Side-chain swaps in a minibinder against a sensor histidine kinase

The site posed a mixed chemical problem: an exposed strand edge offered backbone hydrogen bonds, while the helix beside it interspersed nonpolar side chains with polar and charged ones. A binder had to cover both without stranding polar groups away from water. The target was part of a HAMP domain-containing sensor histidine kinase from Bacillota, and the binder was a 70-residue miniprotein. Every structure and binding outcome here was computed, and none was measured.

Target sequence: RIADTILNALSSIHLKAEEKNISIELDIDEKLEIYHDKKWTTEAFFNIIENAVKYTDKGGHINISMAKMDFFTRITISDNGKGINENEINYIFKRFYRSPEVNAIEGVGIGLYLVREIINKQGGYIKVESQRDIGTKFNIYLKN

Starting binder sequence: MSYGVVFIFKSKTIEEARKTAEKLIELLKEKLEEEEGESDPSVVELPDGRIILYDENGRPRAEIIIRKSQ

Predicted starting complex, target first:
Amino acid sequence: RIADTILNALSSIHLKAEEKNISIELDIDEKLEIYHDKKWTTEAFFNIIENAVKYTDKGGHINISMAKMDFFTRITISDNGKGINENEINYIFKRFYRSPEVNAIEGVGIGLYLVREIINKQGGYIKVESQRDIGTKFNIYLKN
Amino acid sequence: MSYGVVFIFKSKTIEEARKTAEKLIELLKEKLEEEEGESDPSVVELPDGRIILYDENGRPRAEIIIRKSQ
């Protein structure tokens, strides 16, 4: 069940979300079953949600939803945070990329690179939509 | 006023949303026990239907809200 994988990832970021008083809304189908690597997909979702918490202001909002399609199930993780600069979007999945705005926080810049590798290895793909000062939306497509 | 982090669960039915929320609550208890050494996290349902997760010191750590999708 893909919902269990999402919940496992959420449990791992709860402390960071608590520090910022984040609200997280889940509109997910707990019965939906798709084939996936639970351990690695949990890691992928964790990295995306951790980034959402990191770039969302205190008291911000994160939405997690899903839509079943003919050949893919789409998991959408969106935030109302700072957004990604237009000139950075092509680089956020590169190995060792770090946003200039997050220089004091740990990280070797491999989180989103790893996410794309994990999703692609399972026959899926990931898309990002972002606008500065509006927020970021990650659409993760997993094969049915 | 929030109780730390707020989780809002929506589904076609209240029963489905509650089931998903209960799964997260158990996972959060496990994380508190593993990562913070908590021995007795507790869950209280308030009169207005909100569910609050407390740590062993009585501090609220999460607020859970259950809604029906429209």
């Amino acid at each position: 069940r893909i919902a269990d994988t999402i919940l496992n990832a959420l449990s791992s970021i709860h402390l960071k979300a608590e520090e910022k008083n984040i609200s997280i809304e889940l509109d997910i189908d707990e019965k939906l079953e798709i084939y996936h690597d639970k351990k690695w997909t949990t890691e992928a979702f964790f990295n995306i949600i951790e980034n959402a918490v990191k770039y969302t202001d205190k008291g911000g909002h994160i939405n997690i939803s899903m839509a079943k399609m003919d050949f893919f199930t789409r998991i959408t993780i969106s935030d109302n945070g700072k957004g990604i600069n237009e000139n950075e979007i092509n680089y956020i999945f590169k190995r060792f990329y770090r946003s200039p705005e997050v220089n004091a926080i740990e990280g070797v810049g491999i989180g989103l690179y790893l996410v794309r590798e994990i999703i692609n290895k399972q026959g899926g793909y990931i898309k990002v939509e972002s606008q500065r000062d509006i927020g970021t939306k990650f659409n993760i497509y997993l094969k049915n | 006023m929030s109780y730390g982090v707020v989780f809002i669960f929506k589904s076609k039915t209240i029963e489905e949303a509650r089931k998903t929320a209960e799964k997260l609550i158990e996972l959060l208890k496990e994380k508190l026990e593993e990562e913070e050494g908590e021995s007795d996290p507790s869950v209280v349902e308030l009169p207005d239907g909100r569910i609050i997760l407390y740590d062993e010191n009585g501090r609220p750590r999460a607020e859970i809200i259950i809604r029906k999708s429209q």

In the starting model, the binder's first strand paired with the target backbone at I22, I24 and L26, and its first helix lay along target L7, N8, S11 and H14. Salt bridges flanked these contacts. Each design was built on and compared with the reference, meaning the best binder so far, initially the starting sequence. All swaps refer to binder residues.

L27I yielded a binder predicted to grip the target about as firmly as the reference. On the binder helix, leucine had rested against target L7 and N8. Isoleucine kept L7 and exchanged N8 for S11, while binder L24 lost its own contact with S11. The isomer appeared to redistribute contact without adding any, and the swap was not kept.

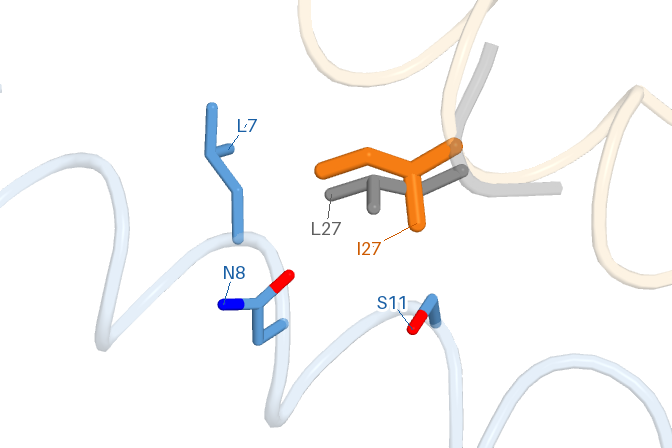
L27I beside target L7, N8 and S11, with the old side chain in gray, the new one in orange and target residues in blue. The close-ups each come from a single predicted structure, whose polar contacts are dashed; some don't hold up in repeat predictions, and the text doesn't count them.

With F7Y in place, the binder outperformed the reference in the prediction. Phenylalanine on the pairing strand had contacted target I24. Tyrosine retained that contact and also lay against target H14 and hydrogen-bonded to it. Binder V5 gained contact with H14, and binder E35 with target L15. The hydroxyl probably helped by giving the histidine a polar partner while the ring still covered the isoleucine. This design became the reference.

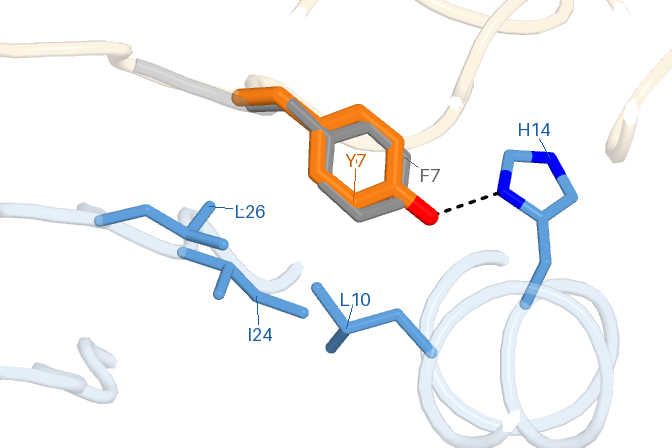
F7Y with target L10, H14, I24 and L26.

Making Y3F and E36P together would probably leave binding unchanged, according to the model. Binder Y3, in a loop, had only grazed target N21, and E36, on the helix, had only grazed target L15. Neither replacement held a steady contact, so there seemed to have been little to lose. Both swaps were dropped.

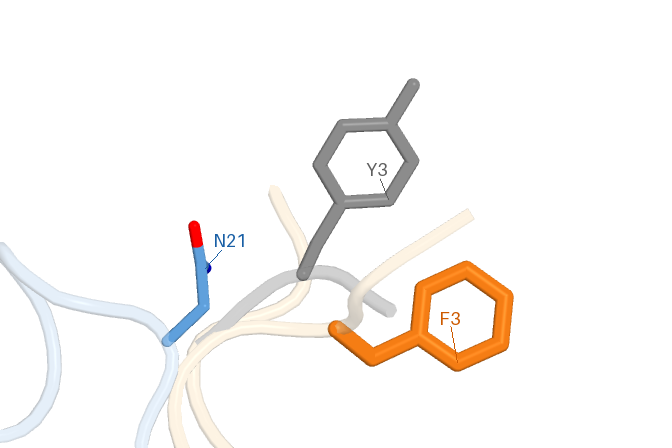
Y3F near target N21.

T20L and I66L were assessed together, and the binder was predicted to outperform the reference. On the helix, threonine had touched target L7, whereas leucine reached target I28 and E30. Position 66, on the fourth strand, made no steady target contact before or after. Binder E16 lost its salt bridge to target K31 and came near the like-charged D29, and binder L24 lost target L7. Nonpolar contact with I28 may have outweighed these losses, but an effect of I66L on the binder's fold could not be excluded. Both swaps entered the reference.

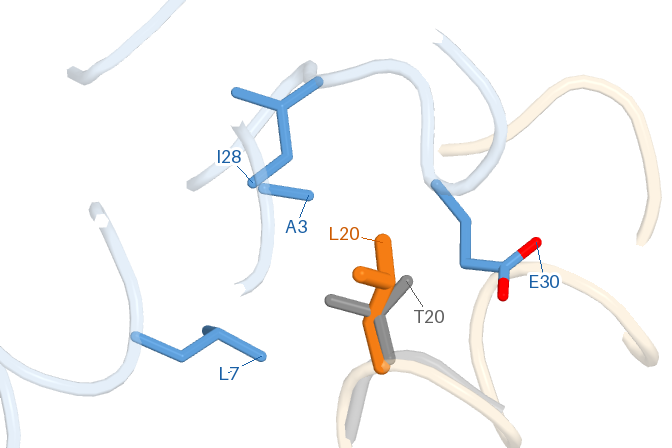
T20L with target A3, L7, I28 and E30.

S2D with Y7D yielded a binder predicted to grip far less firmly than the reference. The loop serine had barely reached target N21, and D2 made no steady contact. D7 lost the tyrosine's hydrogen bond to target H14 and only brushed H14 and I24. The neighboring strand loosened too: binder V5 lost target A17, and V6 lost both its contact with target S23 and its backbone hydrogen bond to I22. New contacts from binder L24 and L27 to target L10 and S11 did not compensate. Replacing a ring with a short, charged side chain beside I24 was the likelier cause, although the swaps were not separated. Neither was kept.

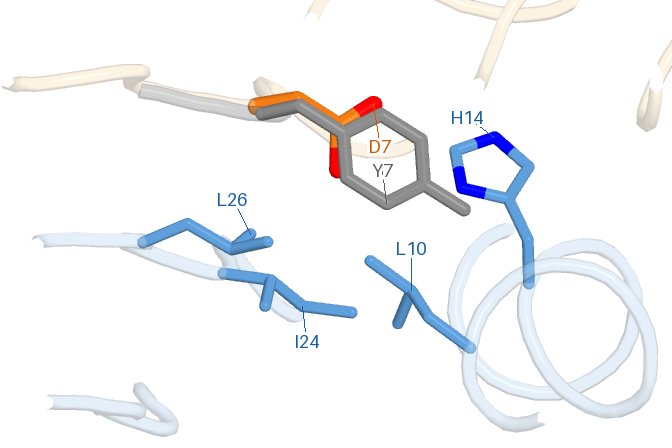
Y7D with target L10, H14, I24 and L26.

With I8T in place, the binder matched the reference in predicted binding. Like isoleucine, threonine lay against target E25 and kept the strand's backbone hydrogen bonds to target I24 and L26, although binder V6 lost its bond to I22. Position 8 appeared to work mainly through its backbone. The reference was unchanged.

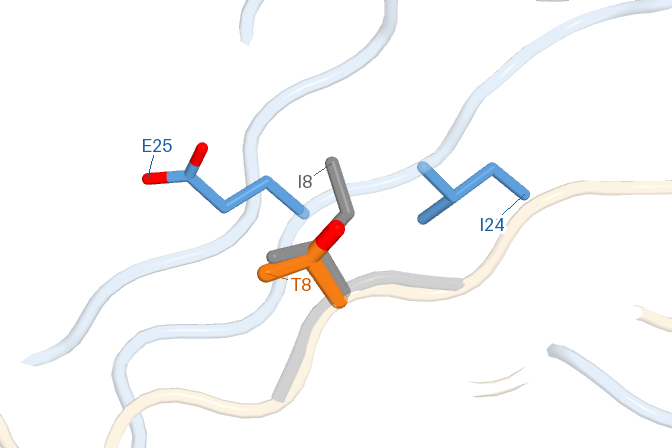
I8T beside target I24 and E25.

If L27K were made, modelled binding would probably stay about the same. Lysine's long aliphatic stem preserved the leucine's contacts with target L7 and N8, and the residue added a hydrogen bond to N8. Binder L24 regained target L7 and E16 moved away from target D29, but binder K31 lost target S11. An exposed hydrogen bond competes with water, which may explain the lack of net gain. L27 was retained.

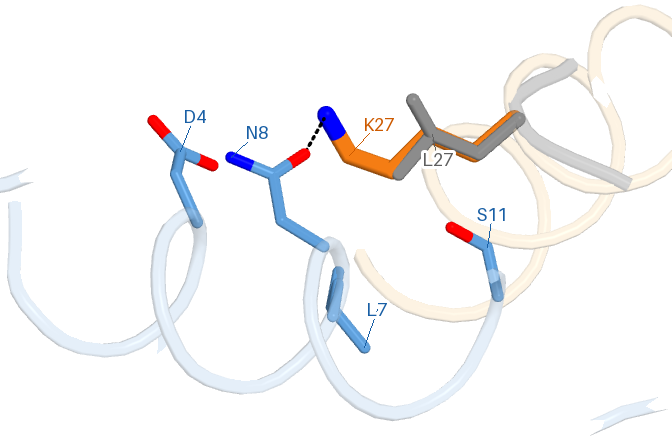
L27K with target D4, L7, N8 and S11.

I8Q and L20F were assessed as a pair, and the binder underperformed the reference in the prediction. Q8 kept the backbone pairing and added a hydrogen bond to target E25. F20 kept target I28 and E30 and extended to A3 and L7. Binder E16 recovered its salt bridge to target K31 and L24 regained target L7, but binder K23 lost its salt bridge to target E30 and binder K31 lost target S11. The bulkier ring may have nudged the helix, though the contacts did not clearly explain the decline or assign it to either swap. Both were discarded.

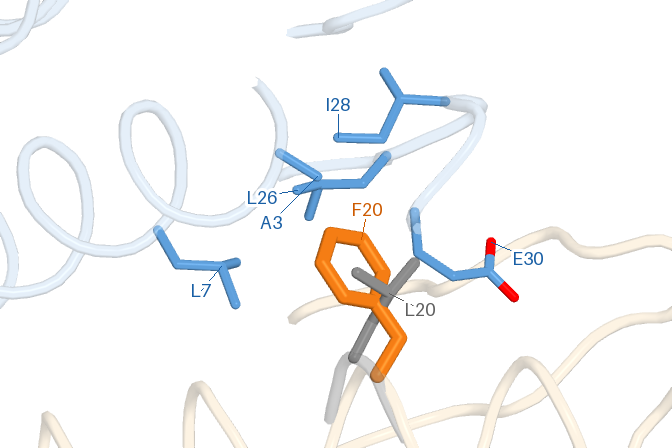
L20F with target A3, L7, L26, I28 and E30.

L27A with L28Q yielded a binder expected to hold the target less firmly than the reference. Alanine gave up the leucine's contact with target L7 and only skimmed N8 and S11. Glutamine kept the contacts of L28 with target S11 and H14 and added a hydrogen bond to H14. Binder L24 regained target L7, while E35 lost target L15. Removing two leucines from the helix face plausibly cost more nonpolar burial than the hydrogen bond repaid, but their separate shares were unknown. Neither swap was carried forward.

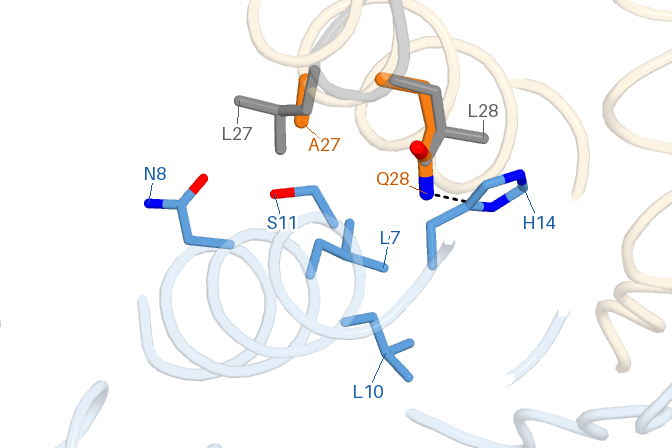
L27A and L28Q with target L7, N8, L10, S11 and H14.

With E35Y and D40N in place, the binder was computed to match the reference. Tyrosine on the helix leaned on target L15 as glutamate had, and loop position 40 had no steady target contact with either residue. The aromatic ring found no additional partner, and the pair was set aside.

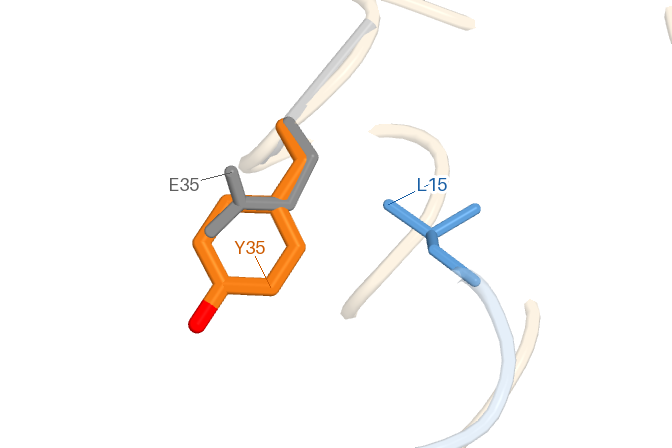
E35Y beside target L15.

Introducing I8N would probably leave binding as it was, by the model's estimate. Asparagine preserved the backbone bonds to target I24 and L26 and the contact with E25. Tolerance of a second polar residue supported the view that this position did not need a hydrophobic side chain. I8 remained in the reference.

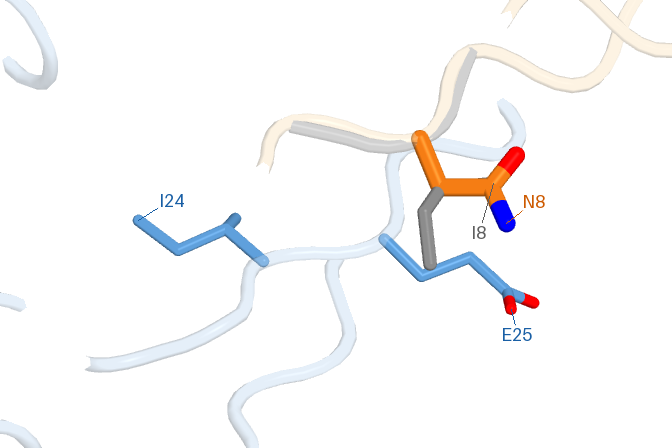
I8N beside target I24 and E25.

S2P and I8T were assessed together, and the binder was predicted to perform like the reference. Proline lost the serine's marginal contact with target N21, and threonine again reproduced the contacts of I8. Binder V6 lost its backbone bond to target I22, and binder K31 lost target S11. The apparent indifference of position 2 pointed further toward Y7D as the cause of the earlier large decline, although proline was no direct test of aspartate. Neither swap was kept.

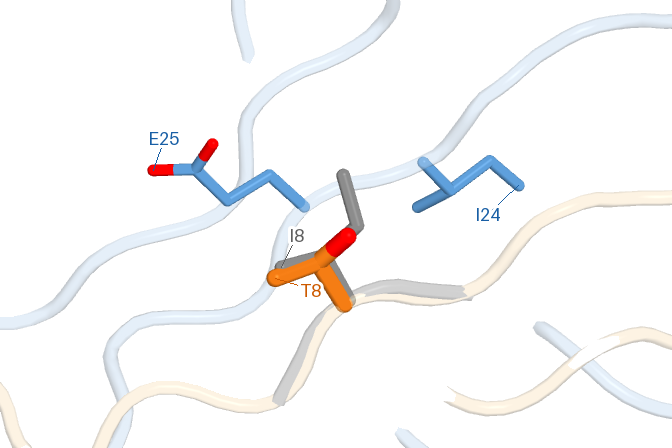
I8T, made together with S2P, beside target I24 and E25.

M1S yielded a binder predicted to grip the target more firmly than the reference. Methionine at the binder's N terminus had made no steady target contact, and serine came only into fleeting contact with target N21. A small polar residue may suit an exposed chain end, but the contacts did not explain the gain. This design became the reference.

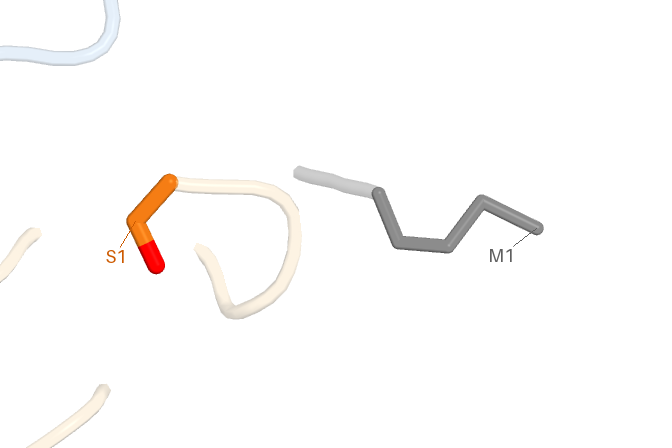
M1S, with the old binder laid onto the new pose and no target residue close enough to be drawn.

With I8T and R59K in place, the binder matched the reference in the model. Threonine once more kept the pairing with target I24 and L26 and the contact with E25. Loop position 59 stayed positively charged and lacked a steady target contact in both forms. The reference stood.

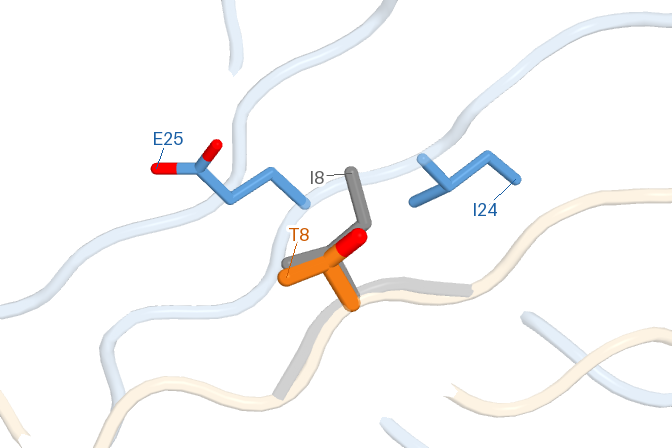
I8T, made together with R59K, beside target I24 and E25.

If K31Q were made, predicted binding would probably be unaffected. In the reference, this helix lysine lay against target S11 and S12, and glutamine kept only S11. The lysine had formed no salt bridge with the target, which may be why its charge was dispensable. The swap was not adopted.

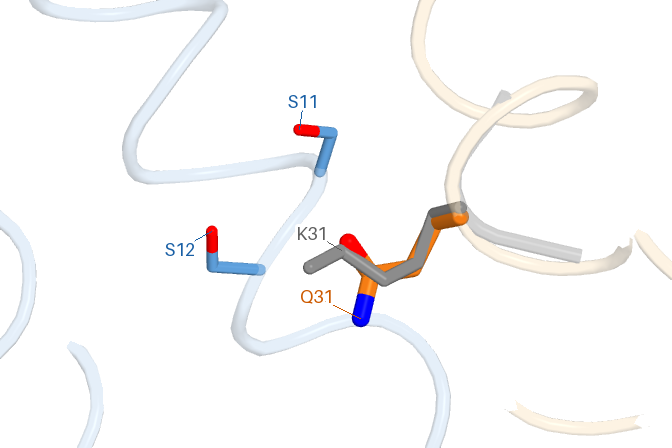
K31Q beside target S11 and S12.

L32I was assessed, and the modelled binder performed like the reference. The helix leucine had been at the edge of contact with target L15, and isoleucine made no steady contact. So slight an interaction apparently contributed little, and L32 was retained.

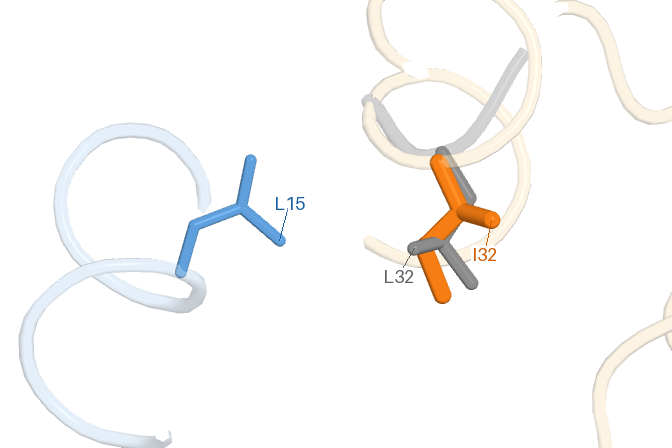
L32I near target L15.

V5I yielded a binder predicted to hold on about as firmly as the reference. Valine on the pairing strand had nestled among target H14, A17, E18 and I24. Isoleucine kept the first three but lost I24, and binder K31 lost target S11. The extra carbon seemed to be accommodated without benefit, and V5 stayed.

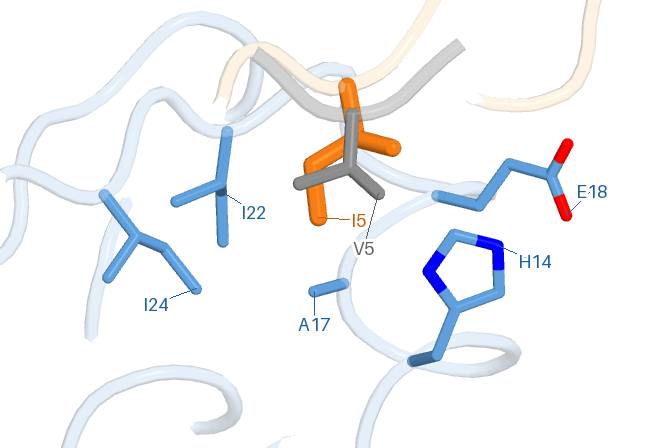
V5I with target H14, A17, E18, I22 and I24.

The best design overall carried M1S, F7Y, T20L and I66L. It was predicted to bind far better than the starting binder, and its interface was modelled with confidence.

Final binder sequence: SSYGVVYIFKSKTIEEARKLAEKLIELLKEKLEEEEGESDPSVVELPDGRIILYDENGRPRAEIILRKSQ

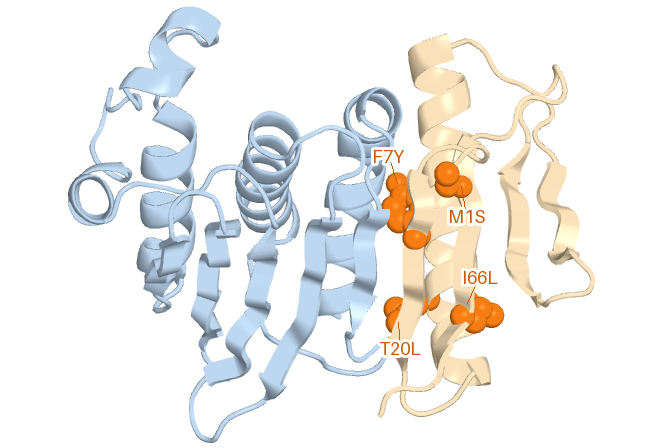
The final complex, with the target in pale blue, the binder in pale orange and side chains that differ from the start as orange spheres.

The predictions favored a binder that paired with the target's strand edge and covered the adjacent helix. Binder V6, I8 and K10 supplied backbone hydrogen bonds to target I22, I24 and L26, with F9 against L26. Position 8 accepted isoleucine, threonine or asparagine, and position 5 accepted valine or isoleucine. The clearest side-chain preference was for tyrosine at binder position 7, covering target I24 while hydrogen-bonding to H14. Serine was preferred to methionine at position 1, for reasons the contacts left open.

On the binder helix, the models favored leucine at position 20 near target I28, as introduced with I66L, and a side chain at 27 long enough to reach target L7, whether leucine, isoleucine or lysine. Binder L28 covered target S11 and H14. Salt bridges ran from binder K10 to target E25, K23 to D4 and E30, and R61 to E18, although none of these binder residues was swapped. The predictions argued against aspartate at 7, phenylalanine at 20 combined with glutamine at 8, and replacing the leucines at 27 and 28 with alanine and glutamine. Each of these warnings came from a paired change, and the last two showed that an added hydrogen bond did not ensure better predicted binding.